User: The target is a Flavobacterium type II toxin-antitoxin system RelE/ParE family toxin: MARRLIWSVESRNSRKNIFDYWNNRNKSKVYSRKQNLLFNTNLKIVVQLPELGKPTFRKDSKFIIISHFEIIYKITPDEIVVLDIWDTRQKPQDFPIK

The starting antibody Fv is: VH: QVQLQQPGTDLVKPGASVKLSCKASGYDITLPPIHWVKQRPGQGLEWIGNINPKNGKINQNEKFKNKATLTVDKSSSTAYMHLSSLTSEDSAVYYCAINLLNHSYWGQGTTLTVSS VL: DIVMTQSQKFMSTSVGDRVSVTCKASQNIGYELAWYQQKPGQSPKALIYSARYRQSGVPDRFTGSGSGTDFTLTISDVQSEDLTEYFCEQFDDPPYTFGGGTKLEIK

Co-folded model of the target and the binder:
Amino acid sequence: MARRLIWSVESRNSRKNIFDYWNNRNKSKVYSRKQNLLFNTNLKIVVQLPELGKPTFRKDSKFIIISHFEIIYKITPDEIVVLDIWDTRQKPQDFPIK
Amino acid sequence: QVQLQQPGTDLVKPGASVKLSCKASGYDITLPPIHWVKQRPGQGLEWIGNINPKNGKINQNEKFKNKATLTVDKSSSTAYMHLSSLTSEDSAVYYCAINLLNHSYWGQGTTLTVSS
Amino acid sequence: DIVMTQSQKFMSTSVGDRVSVTCKASQNIGYELAWYQQKPGQSPKALIYSARYRQSGVPDRFTGSGSGTDFTLTISDVQSEDLTEYFCEQFDDPPYTFGGGTKLEIK
């Protein structure tokens, strides 16, 4: 059966901080709601096809690119665990996997 | 094994209509939009539009607004494109395509010939 | 509509060479560009997504670069099976549009 999708504490915090930034900058939640929908849609694809992600230095993790966001996730037998999200328009030099 | 299966050929007369099919397998059809693309020899590739299988929403190139109608049957995992009022300018190869995590997958294309 | 221009319709090369195919967008599209290969009688095969990342199963000799309006597909160590047609597509703003194509030919 399909793996469960789990957001780590760090990834939930990163997502909140990203949405707070864009909500404040845009003075609207429209952009963040759209991006959250894209995250959820693409993470459903990750659950079904986890090996399509780009490799990291860890064999058990991959990353994907959604718009200007990069999401790292861990693959276990029963779970896909979102480890973190980076917003390349806020901190383009903070991406640790290249 | 993500696959999009299309019939190889279809021959129709001018003025008729045709319904082209694209059967998806190896993934949940409701996840990505399904795109349709036209290719005539010497004319290059033209994006016709896409359909979101989950809610039926269509984005369509204005050029094809009155020519093509996009539908999806989720129970059979099949997308359809209906082409109406066929002329010789509709003779082309028609592809369906999807993107999964930015990876693109294409059907083999249906060669439509519109001839008297 | 965003116009995608591949200024060279034909390019001559030899097996073992390094060749670069270019694509220019009529406006800034960021990285929202893909490269495709199409052999005669076949459907397009995706090579590069997001201007710079290879799709799974694509050989390392294919690399993509560029952003904004100017994009390049580079083929190092050209093989005989690479002597076919390449085109770009933008995904920034609908209608999504394709370049006119560049055919690689034997020199």

Where do they meet?

Reply: With each chain numbered sequentially, heavy-chain L31, L100 and L101 cover a largely hydrophobic patch formed by target N42, I45, V46, Q48 and I64. Light-chain Y53 rests on target K54 and I65. All structures and binding outcomes here are computed predictions, not experimental measurements.

User: What does the first trial, heavy-chain H103N + light-chain G30D, do?

Reply: The histidine grazes target L52, and the glycine has no stable contact. The predicted effect is positive, so this becomes the parent, the best design so far. The pose shifts: asparagine hydrogen-bonds to target K54 and the L52 backbone, while aspartate forms a salt bridge with target R89. Either could explain the gain.

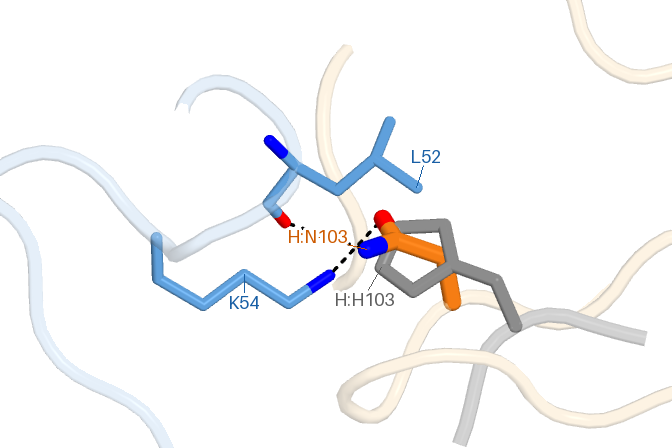
Heavy-chain H103N beside target L52 and K54, with the old side chain gray, the new orange and the target blue. Here and below, any dashes link polar atoms that lie close in one sampled model; the description keeps to bonds found in a majority of the models.

User: What about light-chain E32M + Y49G?

Reply: The glutamate brushes target S67, and the framework tyrosine lies against target K54 and I65. The predicted effect is neutral, and the parent stays. Methionine adds no contact and glycine loses the ring's packing, which therefore seems dispensable.

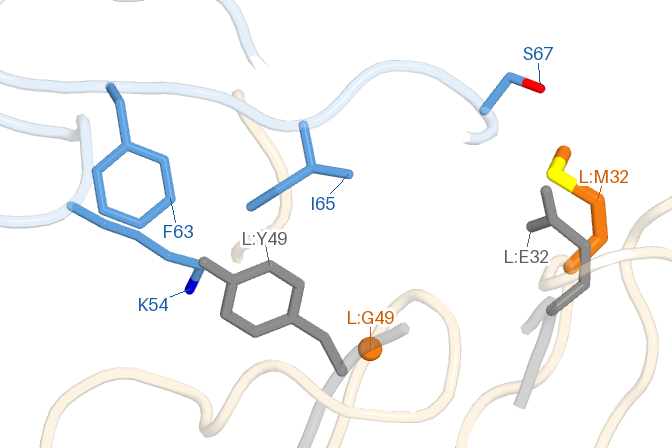
Light-chain E32M + Y49G with target K54, I65 and S67.

User: And light-chain Y53R?

Reply: This CDR-L2 tyrosine touches target I65 and hydrogen-bonds to target E70. The parent stands, as the predicted effect is neutral. Arginine keeps the packing and forms a salt bridge with that glutamate, apparently a fair exchange.

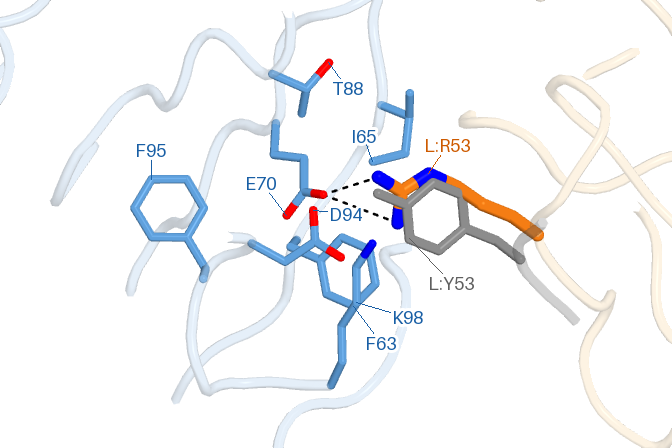
Light-chain Y53R with target I65 and E70.

User: Heavy-chain Y105H + light-chain Y53Q?

Reply: The first tyrosine skims target L52, and the second engages target I65 and E70. Here the predicted effect is strongly negative. No reliable pose emerges, so contacts cannot explain it.

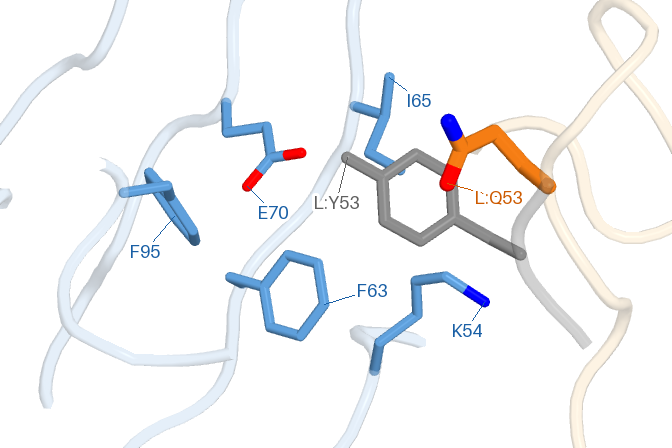
Light-chain Y53Q with target I65 and E70.

User: How does light-chain Y31I + D93S fare?

Reply: Neither old residue, in CDR-L1 and CDR-L3 respectively, holds a contact. A positive predicted effect makes this the parent. Isoleucine settles against target H68 while serine stays free. The added packing may help, though neither edit is tried alone.

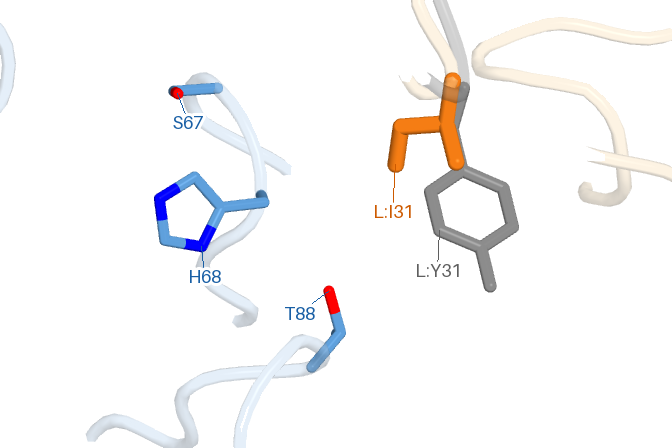
Light-chain Y31I with target S67, H68 and T88.

User: Heavy-chain K57E + N103H?

Reply: The lysine has no lasting contact, while the asparagine bonds to target K54 and the L52 backbone. The predicted effect is negative. Glutamate finds no partner, and histidine loses both bonds, suggesting that the smaller amide fits this spot better.

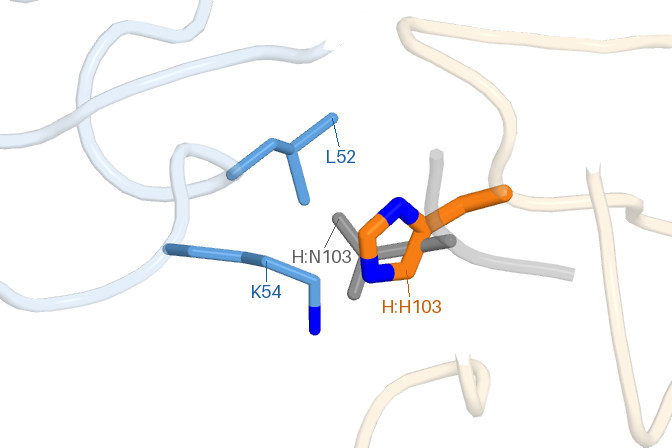
Heavy-chain N103H with target L52 and K54.

User: Light-chain I31L + Y53K?

Reply: The isoleucine touches target H68, and the tyrosine meets target F63, I65 and E70. This pair has a strongly negative predicted effect. Lysine bridges to target E70 but loses F63, and leucine leaves target H68. Side-chain shape may matter at either position.

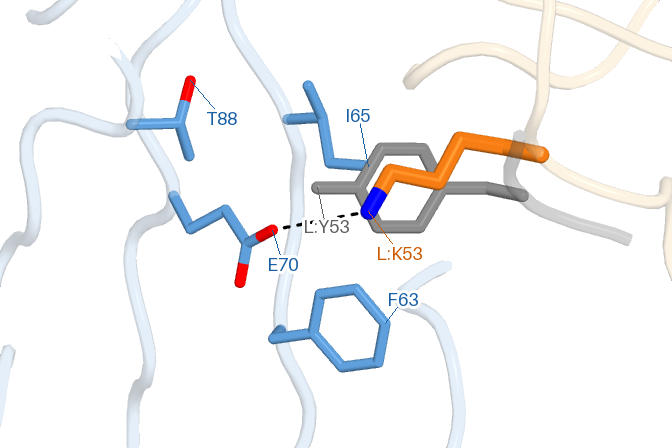
Light-chain Y53K with target F63, I65 and E70.

User: What happens with heavy-chain P32T + light-chain E32Y?

Reply: The proline has no regular partner, and the glutamate only brushes target S67. The predicted effect is positive, and both edits join the parent. Tyrosine packs against and hydrogen-bonds to that serine, a plausible cause, although threonine could act indirectly on its own loop.

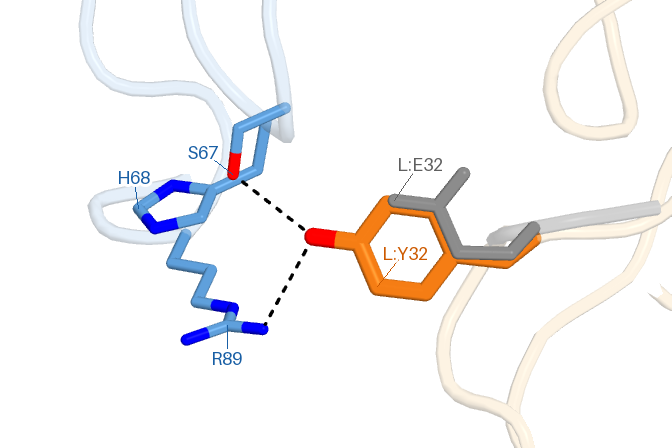
Light-chain E32Y with target S67, H68 and R89.

User: Heavy-chain N103L + light-chain Y53F?

Reply: The asparagine bonds to the target L52 backbone. The tyrosine lies against target K54, F63, I65 and E70, hydrogen-bonding to the last. The predicted effect comes out negative. Leucine packs against target L52 and phenylalanine against target I65, but neither side chain can hydrogen-bond, which probably accounts for the loss.

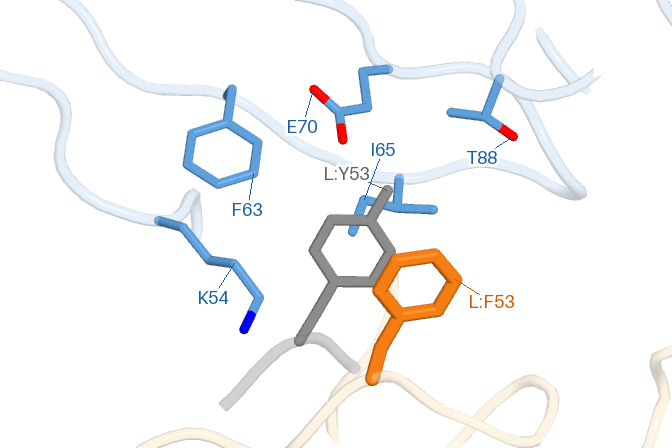
Light-chain Y53F with target I65 and E70.

User: Heavy-chain D28T + light-chain Y53E?

Reply: The aspartate grazes target Q48, and the tyrosine has the same four partners. The predicted effect is negative. Threonine gains hydrogen bonds to target Q48, but glutamate retains only target I65 and may be repelled by target E70.

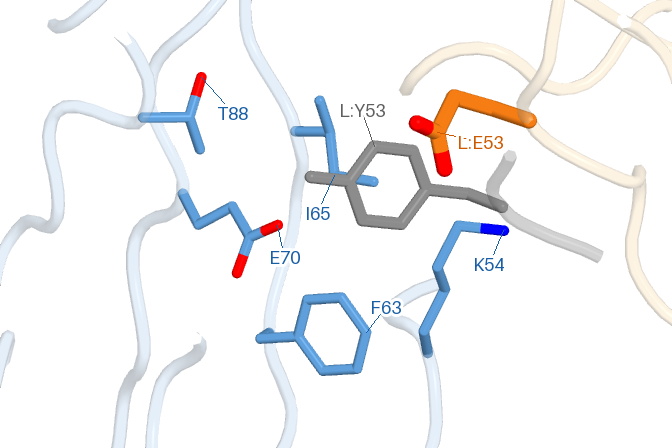
Light-chain Y53E with target I65 and E70.

User: And heavy-chain L101P + light-chain Y53N?

Reply: The CDR-H3 leucine nestles among target N42, I45, V46, L52 and I64, with the tyrosine placed as before. Together the edits give a negative predicted effect. Proline loses target V46 and L52, and asparagine keeps only target I65. Both cover less surface, and proline may also distort the loop.

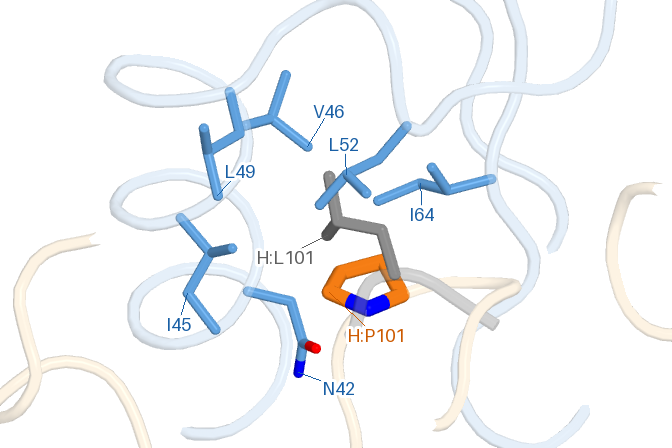
Heavy-chain L101P with target N42, I45, V46, L52 and I64.

User: What about heavy-chain N52D?

Reply: This CDR-H2 asparagine makes no persistent contact. The predicted effect is positive, giving a new parent. Aspartate makes none either, but light-chain D30 trades its salt bridge with target R89 for packing and a hydrogen bond at target H68. The benefit seems indirect, and the contacts do not reveal its cause.

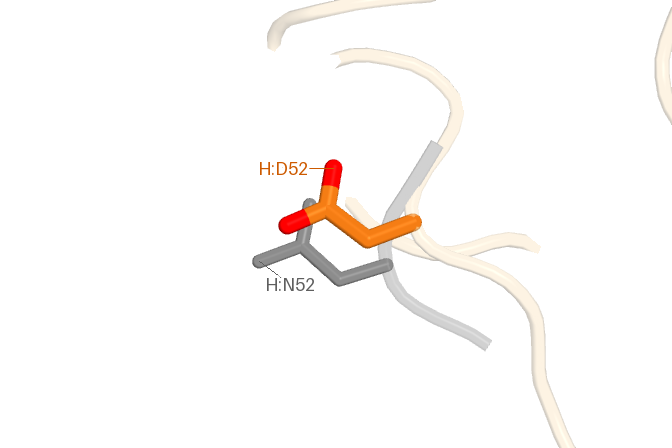
Heavy-chain N52D, with no target residue near enough to draw.

User: Heavy-chain L31Y + Y105R?

Reply: The leucine sits on target I45 and Q48, and the tyrosine skims target L52. The predicted effect is strongly negative. Both replacements keep those contacts, so the local picture explains little. Farther off, light-chain D30 and I31 lose target H68, which may contribute.

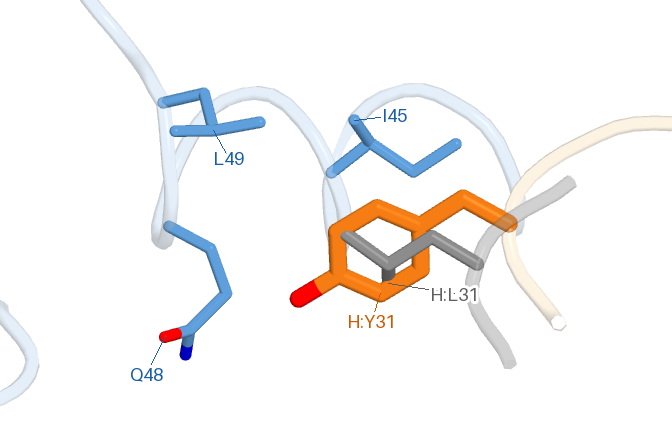
Heavy-chain L31Y with target I45, Q48 and L49.

User: Heavy-chain N102L + light-chain D30N?

Reply: The asparagine packs against target I65 and bonds to its backbone, while the aspartate holds target H68. A strongly negative effect is predicted. Leucine touches target K54 and I65 without the backbone bond, and the new asparagine leaves target H68. Extra packing apparently cannot make up for these losses.

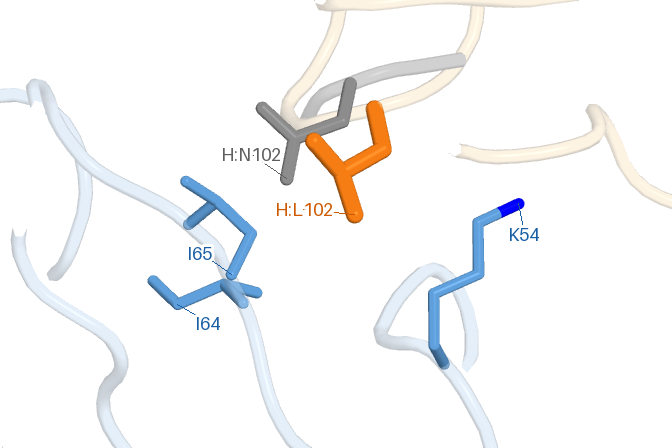
Heavy-chain N102L with target K54, I64 and I65.

User: Heavy-chain N102D + light-chain R54H?

Reply: The asparagine grips target I65, and the arginine has a backbone hydrogen bond with target K54. The predicted effect is again strongly negative. Histidine preserves its bond, while aspartate swaps target I65 for a salt bridge with target K54. Unlike asparagine, its side chain cannot donate a hydrogen bond, which may be the problem.

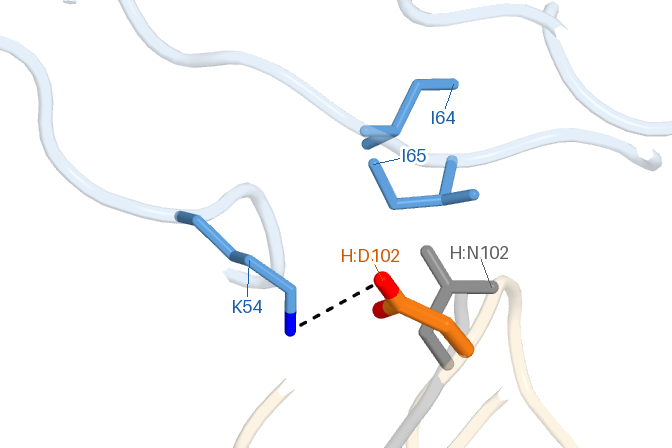
Heavy-chain N102D with target K54, I64 and I65.

User: Heavy-chain Y105M + light-chain Y53K?

Reply: The first tyrosine grazes target L52, and the second engages target I65 and E70. The predicted effect is negative, although methionine packs against target L52 and lysine bridges to target E70. Losing the ring's packing on that glutamate may outweigh those gains.

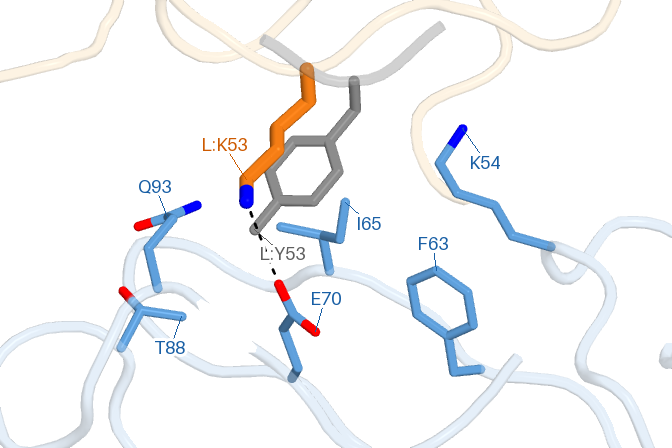
Light-chain Y53K with target I65 and E70.

User: And light-chain Y32F?

Reply: The tyrosine rests on target S67. With a neutral predicted effect, the parent is kept. Phenylalanine touches target S67 and H68, suggesting that the hydroxyl is optional here.

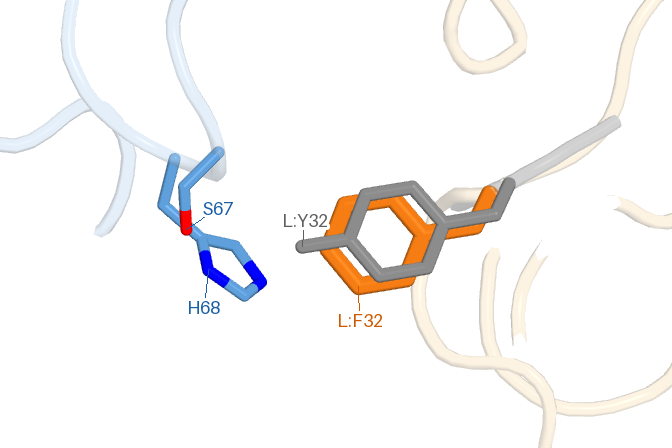
Light-chain Y32F with target S67 and H68.

User: Which design is best overall?

Reply: The last parent, carrying heavy-chain P32T + N52D + H103N and light-chain G30D + Y31I + E32Y + D93S: VH: QVQLQQPGTDLVKPGASVKLSCKASGYDITLTPIHWVKQRPGQGLEWIGNIDPKNGKINQNEKFKNKATLTVDKSSSTAYMHLSSLTSEDSAVYYCAINLLNNSYWGQGTTLTVSS VL: DIVMTQSQKFMSTSVGDRVSVTCKASQNIDIYLAWYQQKPGQSPKALIYSARYRQSGVPDRFTGSGSGTDFTLTISDVQSEDLTEYFCEQFDSPPYTFGGGTKLEIK

It is predicted to be far better than the start, with a confidently modelled interface.

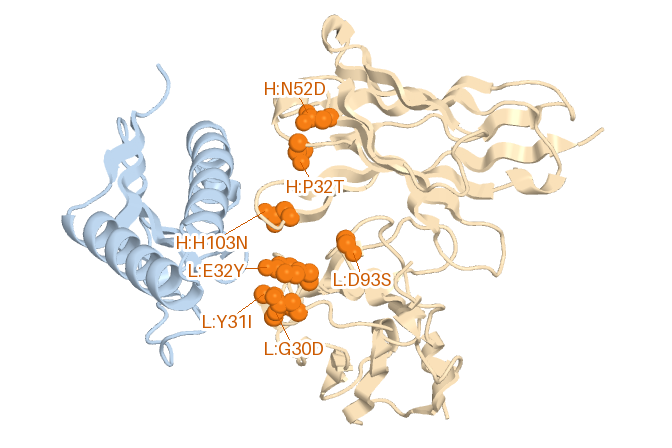
The final complex, with the target pale blue, the binder pale orange and changed side chains as orange spheres.

User: What does this target want from a binder?

Reply: The predictions favor leucines at heavy-chain 31, 100 and 101 over the patch around target I45, L52 and I64. Beside them, they favor asparagines at heavy-chain 102 and 103, bonding to the target backbone at I65 and L52. Aspartate at heavy-chain 52 helps without a direct contact.

Around target S67 and H68, they favor light-chain D30, I31 and an aromatic ring at 32. Light-chain R52 pairs with target E70, and light-chain 53 should both cover target I65 and bond to that glutamate. Tyrosine does this, and arginine matches it in an early parent, but both pairs containing lysine there fare worse.

They argue against trading hydrogen bonds for hydrophobic packing, shrinking heavy-chain L101 or light-chain Y53, and assuming that a new salt bridge is a gain. Most of this rests on paired edits, so individual contributions remain uncertain.